Substitutions in a minibinder against an ArsR-type protein

The target was a protein containing an ArsR-type helix-turn-helix domain, a fold well known from bacterial DNA-binding regulators. Its site was mostly helical and rich in arginine, with histidines and a few hydrophobic side chains among the charges.

Target sequence: MAAVSTTDPRLRALAHPVRLRMLSLLWSAPLSAAALARELAISHALASQHLRRLDAAGLVELADVRARRGGRERRYRAVRGPWLTEQQEGQPLLAESLARNLLDRVAHRAPGTAGVTTDAELWVSPDAWAAARRRLHAIMTELHDAAQPPHAPGTVRVGATLMAFEMTDPPPAAED

Starting binder, 63 residues: SEEEEKKEILKAFIELFEYLKKKYGKYNKEVNDLYDEKQLYLVEKYGLDDDELEDVYIKIFIR

The predicted pose of the binder on its target:
């Protein structure tokens, strides 16, 4: 007898490109549902619902509550923690959402500006791979830690998407 | 019955968005936003299962 398999709640929450973008915005600064609605060009009701789903999955947390006309403003931030792609089954769902966001971000690339583009399928020693993996993690952490609130003066808007992973080898071709 | 009505509503909803995906593509922002708006409405008004509609979204637009 097999138990009914369900999608990991965190993977379900991130299997939606809008919620991935929302999480990225909340990494830079605490934001309210209203601010997120404006940045994402969606209704306040939708922004609130997406935010509740991220909160229920443990991906965001309440940062502060401020007094405001008409009541109180709740602002959220992204929860800092381990990178999901190293620790979660269902990476194909996350990869699909990342690919959709990559295409959207590339469409907004600033012309004539510097960037990094690479594509690789390589055979490397396990030690070289482990070292590379650690350096990639450190670089992306530094970029995330350098992030400032959306539209902060003197900043540039950057898009960065990264997946790097060990691949399986195909079986050798059989001869009849 | 109320459960049969919910199943009919869900079926019609799935058929609509399968059609819209085929017509406009799975990456169309307006269709995706409409899905999210209708999901919110159906959960609130008819008590459809929010988690089930999230799984339907994944099946239609992500897989």
């Amino acid at each position: 007898m097999a138990a009914v398999s369900t999608t990991d709640p965190r993977l379900r929450a991130l299997a939606h490109p809008v919620r991935l973008r929302m999480l990225s915005l909340l990494w830079s600064a605490p934001l309210s549902a209203a601010a997120l609605a404006r940045e994402l060009a969606i209704s306040h009701a939708l922004a609130s619902q997406h935010l509740r789903r991220l909160d229920a999955a443990g991906l965001v947390e309440l940062a502060d509550v401020r007094a405001r006309r008409g009541g109180r403003e709740r602002r959220y931030r992204a929860v800092r923690g381990p990178w999901l792609t190293e620790q979660q089954e269902g990476q194909p769902l996350l990869a699909e959402s990342l690919a959709r966001n990559l295409l959207d971000r590339v469409a907004h690339r600033a012309p004539g500006t510097a960037g990094v583009t690479t594509d690789a399928e390589l055979w490397v020693s396990p030690d070289a791979w482990a070292a590379a993996r650690r350096r990639l993690h450190a670089i992306m952490t530094e970029l995330h830690d350098a992030a400032q609130p959306p539209h902060a003066p003197g900043t540039v808007r950057v898009g960065a998407t990264l997946m790097a992973f060990e691949m399986t080898d195909p079986p050798p071709a059989a001869e009849d | 019955s109320e459960e049969e009505e919910k199943k009919e509503i869900l079926k019609a909803f799935i058929e609509l968005f399968e059609y819209l995906k085929k017509k406009y593509g799975k990456y169309n922002k307006e269709v995706n936003d409409l899905y999210d708006e209708k999901q919110l409405y159906l959960v609130e008004k008819y008590g459809l299962d929010d988690d089930e509609l999230e799984d339907v979204y994944i099946k239609i637009f992500i897989r």

All structures and binding changes described here were predicted by computation, and none was observed in an experiment.

The starting binder met the target mainly through its second and third helices. On helix 2, Asp36 hydrogen-bonded to the target's His16 and His50. On helix 3, Asp50, Asp51, Glu54 and Asp55 formed salt bridges among the target's Arg12, Arg19 and Arg53. The loop before helix 2 reached the target's Glu96 and Arg100. This design was the first running best.

The first mutant, K21R/E54D/K59N, was predicted to bind the target more strongly than the running best. Position 21, on helix 1, made no steady contact with either side chain. On helix 3, the shorter Asp54 kept the salt bridges to the target's Arg19 and Arg53 but stopped packing against Arg12, while Asn59 grazed the target's Met1 and Val4, where lysine had made no lasting contact. Other contacts came and went, including a new hydrogen bond from the binder's Gln39 to the target's Gln49. No single change clearly explained the gain, and all three substitutions were carried forward.

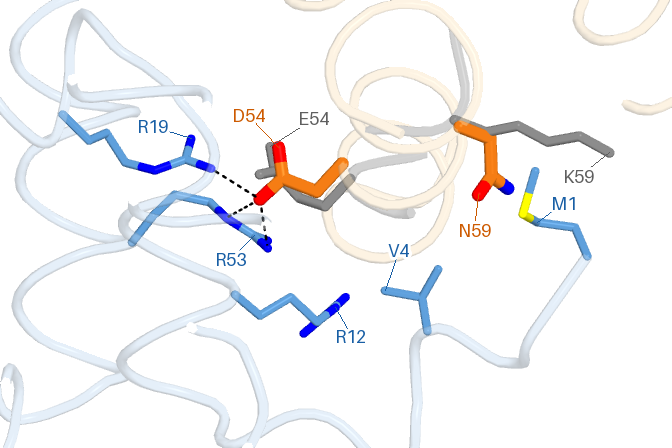
E54D and K59N near the target's Met1, Val4, Arg12, Arg19 and Arg53, with old side chains in gray, new ones in orange and target residues in blue. Here and below, any dashes link polar atoms that lie close in one sampled model; some don't hold up in repeat predictions, and the text doesn't count them.

The predicted interface for K26R/N32D/L40D was much worse than that of the running best, and the mutant had no reliable placement on the target. In the binder, Lys26 had paired with the target's Glu96, Asn32 had hydrogen-bonded to Arg100, and Leu40 had rested on Ala45, Leu46 and Gln49. Putting a short, charged aspartate on that partly hydrophobic patch may have been costly, although the other substitutions could also have contributed.

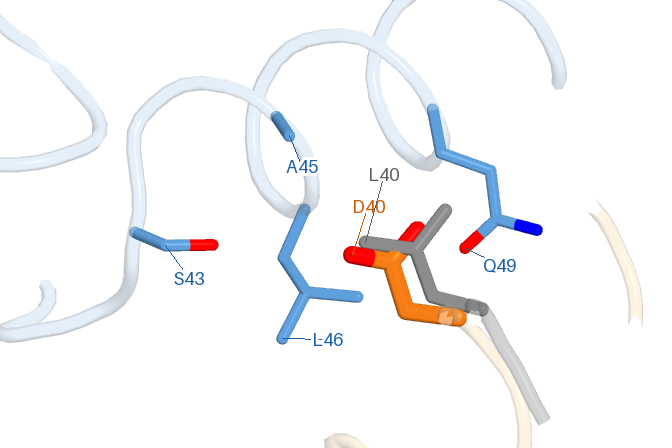
L40D, overlaid on the earlier design's pose, beside the target's Ala45, Leu46 and Gln49.

With K29L/D55N/I62E, binding was expected to fall sharply relative to the running best. The binder's Lys29 had made no steady contact, but Asp55 had formed a salt bridge with the target's Arg12, and Ile62 had lain against Ala15, Leu93 and Glu96. No dependable complex emerged. Plausibly, asparagine gave up a useful charge while glutamate brought an unwelcome one close to the target's Glu96.

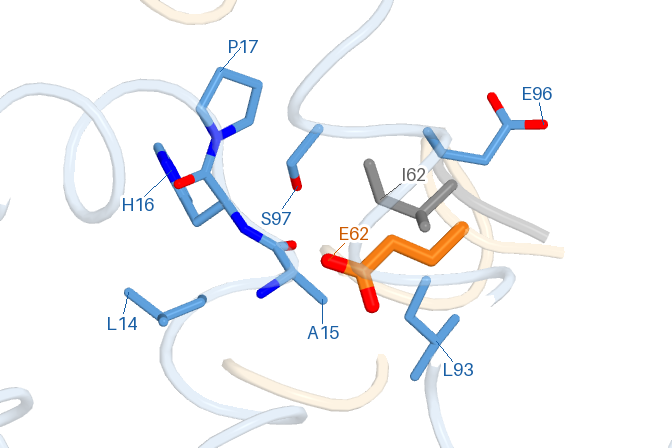
I62E, overlaid on the earlier design's pose, near the target's Ala15, Leu93 and Glu96.

The Y27R/L40F/D50P mutant was predicted to bind more strongly than the running best. In the binder's loop, Arg27 turned tyrosine's hydrogen bond with the target's Glu96 into a salt bridge, and still packed against Arg100 despite their like charges. Phe40 lay on the target's Ala45 and Gln49. Pro50 kept aspartate's packing against the target's Arg53 and added a backbone hydrogen bond to it; proline often suits the start of a helix, where it sat. The binder's Glu44 also gained a salt bridge to the target's Arg52. The credit could not be divided, and the whole mutant became the running best.

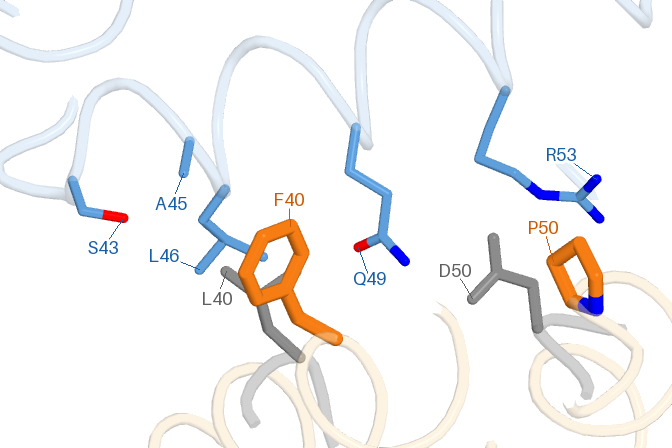
L40F and D50P with the target's Ala45, Leu46, Gln49 and Arg53.

For Q39M/Y57F/R63Q, the modelled interface was far poorer than that of the running best, with no convincing binding arrangement. The binder's Gln39 had hydrogen-bonded to the target's Gln49, Tyr57 had packed against His16 and Pro17, and the terminal Arg63 had covered Val4 and Leu93. The substitutions removed an amide, a hydroxyl and a positive charge at once, so the responsible loss could not be identified.

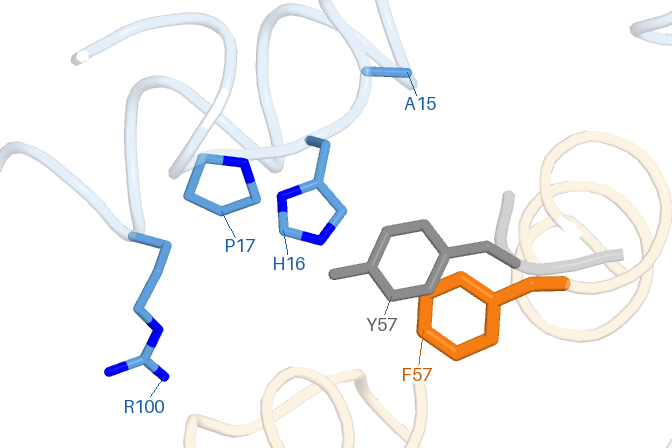
Y57F beside the target's Ala15, His16, Pro17 and Arg100.

With D33E alone, binding was expected to increase relative to the running best. Asp33, on helix 2, had made no steady contact, whereas glutamate packed against the target's Leu46. The binder's Glu37 also settled against Leu46, and Lys29 gained a salt bridge to the target's Asp104. Since the charge was unchanged, the benefit probably came from reach: one extra methylene let the side chain touch a hydrophobic neighbour. This substitution was carried forward.

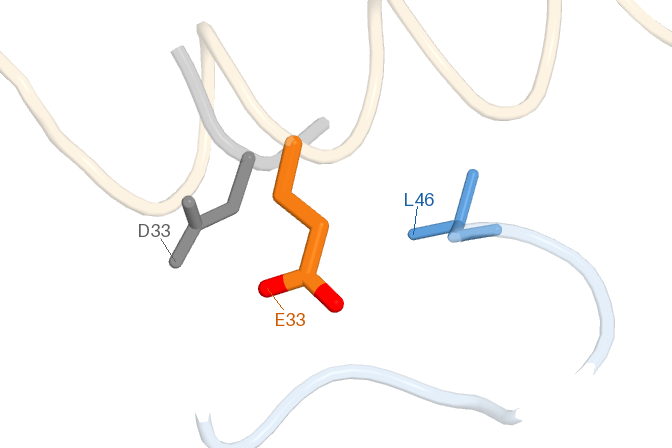
D33E next to the target's Leu46.

The R27H/D55L/R63E mutant was predicted to bind far less strongly than the running best. His27 only brushed the target's Glu96 and Arg100, losing arginine's salt bridge. Leu55 touched the target's Val4 but gave up aspartate's salt bridge to Arg12, and Glu63 kept contact with Leu93 but not Val4. The link between the binder's Lys29 and the target's Asp104 also disappeared. A small hydrophobic contact apparently could not make up for several lost charge pairs.

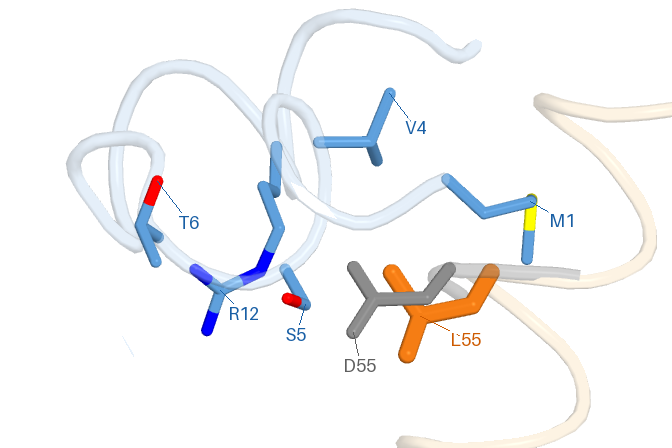
D55L with the target's Val4, Thr6 and Arg12.

The computed interface for F40T was much worse than that of the running best. By this stage the binder's Phe40 spanned the target's Leu46, Gln49, His50 and Arg53, and with threonine no trustworthy complex was found. This single substitution showed that position 40 mattered in itself. Threonine was probably too short to cover that surface, and its branching close to the backbone also suits a helix poorly.

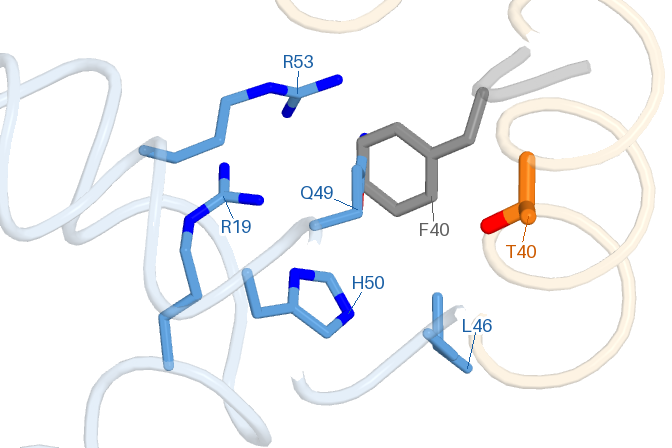
F40T among the target's Leu46, Gln49, His50 and Arg53.

Once D51Y/D54W/R63I was introduced, binding was expected to drop steeply from the running best, and the binder's position became uncertain. Its Asp51 had bridged the target's Arg12 and Arg53, Asp54 had bridged Arg19 and Arg53, and Arg63 had touched Val4 and Leu93. Aromatic rings can stack on arginine, but here they probably crowded the cluster while removing the charges that complemented it.

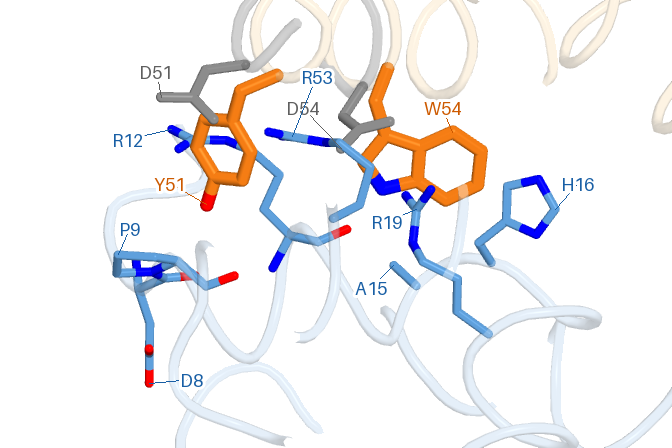
D51Y and D54W, overlaid on the earlier design's pose, near the target's Arg12, Arg19 and Arg53.

The E33N/F40E/E44S mutant was predicted to bind less strongly than the running best. Asn33 lost the contact with the target's Leu46, and Ser44 lost both the hydrogen bond to Gln49 and the salt bridge to Arg52. Glu40 kept only Gln49 from phenylalanine's packing partners, but formed its own salt bridge to the target's Arg52. That replacement pairing may explain why the decline was milder than with threonine at position 40.

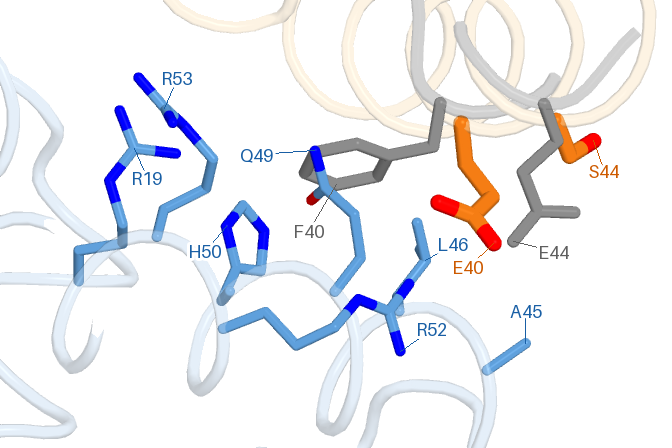
F40E and E44S with the target's Leu46, Gln49, His50, Arg52 and Arg53.

The predicted interface for P50Y was worse than that of the running best. Tyrosine preserved proline's packing and backbone hydrogen bond with the target's Arg53, and even added a hydrogen bond to Gln49. However, the binder's Phe40 lost its packing on the target's Arg53, and Asp55 its packing on Arg12. The larger ring may have disturbed its neighbours, or proline may have held the start of helix 3 better. Either way, an extra hydrogen bond did not guarantee improvement.

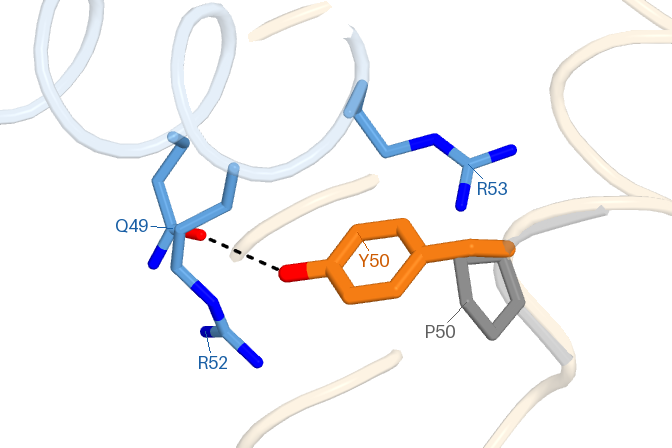
P50Y beside the target's Gln49, Arg52 and Arg53.

With D51E/F61Y/R63L, binding was expected to decrease greatly relative to the running best. Glu51 kept the salt bridge to the target's Arg12 but lost the one to Arg53. Tyr61 retained phenylalanine's backbone hydrogen bond to the target's Arg100, and Leu63 touched Leu93 but no longer Val4. Contacts along helix 2 also rearranged, and the binder's Lys29 parted from the target's Asp104. This mutant alone could not show which substitution did the harm.

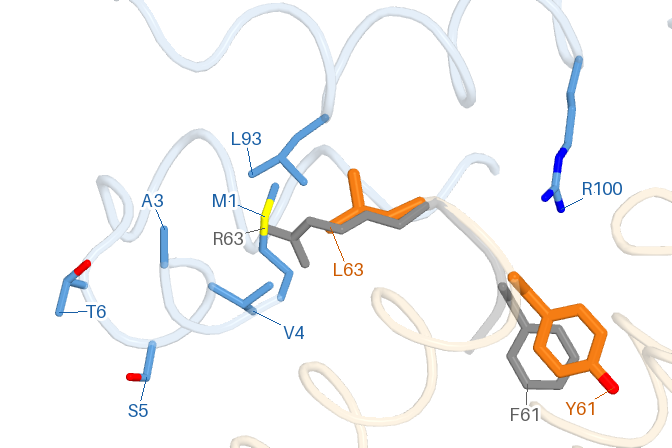
F61Y and R63L with the target's Val4, Leu93 and Arg100.

The I58R mutant was predicted to bind much less strongly than the running best and had no well-defined pose. The binder's Ile58, on helix 3, had nestled against the target's Arg12 and Ala15. Arginine probably fitted badly on two counts, placing a long polar group on a small nonpolar spot and a positive charge beside another.

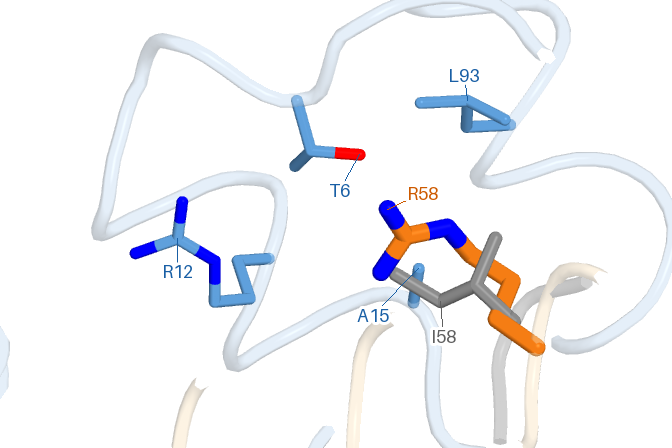
I58R, overlaid on the earlier design's pose, near the target's Arg12, Ala15 and Leu93.

For F61Y alone, the modelled interface was far worse than that of the running best. The backbone hydrogen bond to the target's Arg100 survived, so the local contacts did not explain the loss. Further away, the binder's Asp36 and Phe40 stopped packing on the target's His50, and Glu37 left Leu46, although some new contacts formed. The added hydroxyl may have altered how the binder's helices sat together. It could also have accounted for much of the decline in D51E/F61Y/R63L.

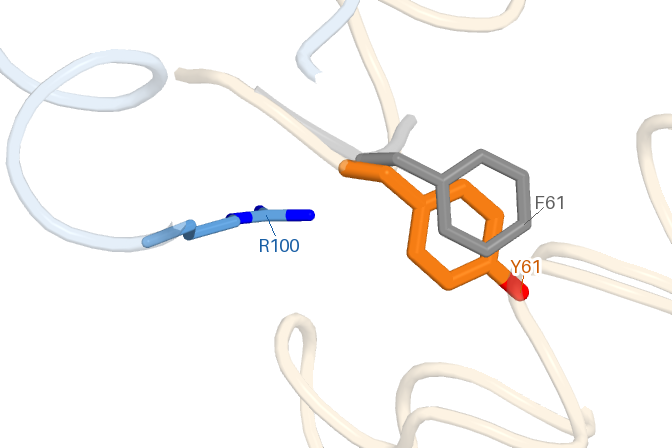
F61Y next to the target's Arg100.

With Q39K/F40L/N59K, binding was expected to fall far below the running best, and no credible complex was obtained. The binder's Gln39 had no steady contact in the running best, and Asn59 touched only the target's Ala3. Leu40 removed the ring spanning the target's Leu46, Gln49, His50 and Arg53. Yet Leu40 and Lys59 had both been present in the starting design, so the result may have reflected their new context or the added positive charge near an arginine-rich site.

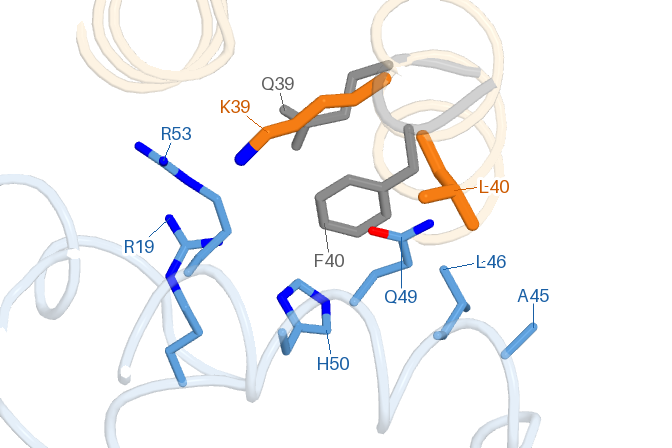
Q39K and F40L, overlaid on the earlier design's pose, near the target's Leu46, Gln49, His50 and Arg53.

The D51Q/Y57S/R63L mutant was predicted to bind far more weakly than the running best, without a reliable placement. Gln51 lacked the charge that had paired with the target's Arg12 and Arg53, and Ser57 lacked the ring that had covered His16 and Pro17. Leu63 replaced the arginine lying on the target's Val4 and Leu93. Both electrostatics and packing probably suffered.

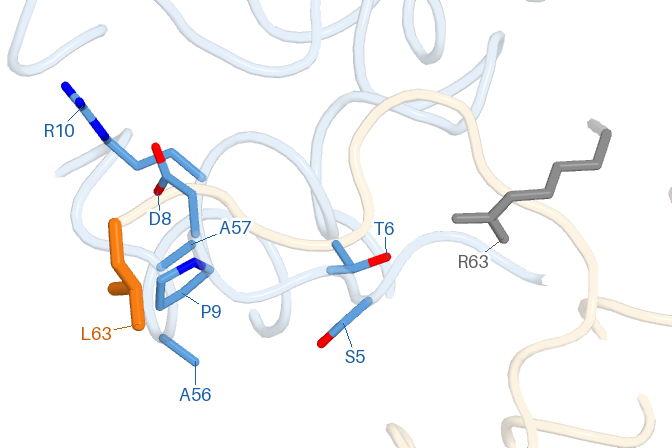
R63L, overlaid on the earlier design's pose, with the target's Ser5, Thr6, Asp8, Pro9 and Arg10.

The computed interface for F40P/D54R/N59A was much poorer than that of the running best, and the binding arrangement was unresolved. Proline removed the broad packing of Phe40 and could have kinked helix 2. Arg54 reversed a charge that had paired with the target's Arg19 and Arg53, and Ala59 shortened a side chain that had touched Ala3. The first two were the likelier causes, though neither was tested alone.

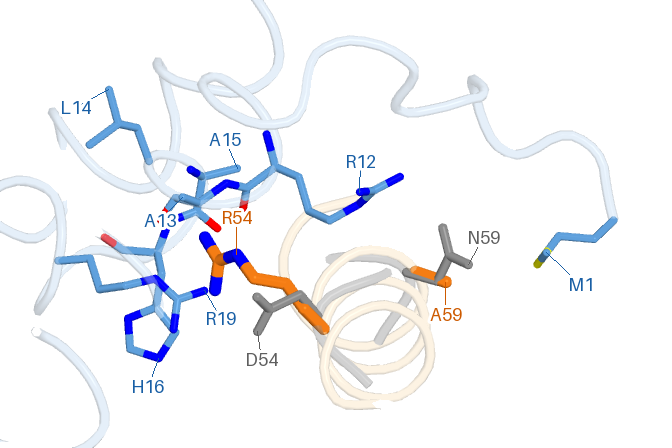
D54R and N59A, overlaid on the earlier design's pose, near the target's Met1, Arg12, His16 and Arg19.

The best design overall was therefore the one reached with D33E, carrying K21R/Y27R/D33E/L40F/D50P/E54D/K59N relative to the start. It was predicted to bind far better than the starting design, with a confidently modelled interface.

Final binder: SEEEEKKEILKAFIELFEYLRKKYGKRNKEVNELYDEKQFYLVEKYGLDPDELDDVYINIFIR

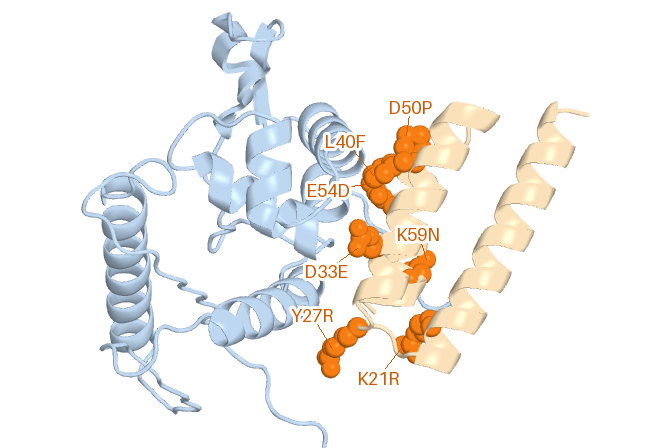
The whole final complex, with the target in pale blue, the binder in pale orange and side chains that differ from the start as orange spheres.

For this target, the predictions favored an acidic face on helix 3, with the binder's Asp51, Asp54 and Asp55 meeting the target's Arg12, Arg19 and Arg53. Charge pairs at the edges accompanied it: the binder's Lys26 and Arg27 with the target's Glu96, Lys29 with Asp104, and Glu44 with Arg52. The binder's Asp36 and Asn32 supplied hydrogen bonds to the target's two histidines and Arg100, respectively, and Tyr57 covered His16 and Pro17. These preferences rested on modelled contacts and combined substitutions, so they were less certain individually.

Single substitutions gave firmer guidance. In the binder, the predictions favored glutamate at 33 to reach the target's Leu46, a broad phenylalanine at 40, proline over tyrosine at 50, a compact hydrophobic isoleucine at 58, and phenylalanine over tyrosine at 61. They argued against shrinking the side chain at 40, placing positive charge near the target's arginine cluster, or giving up the acids that paired with it.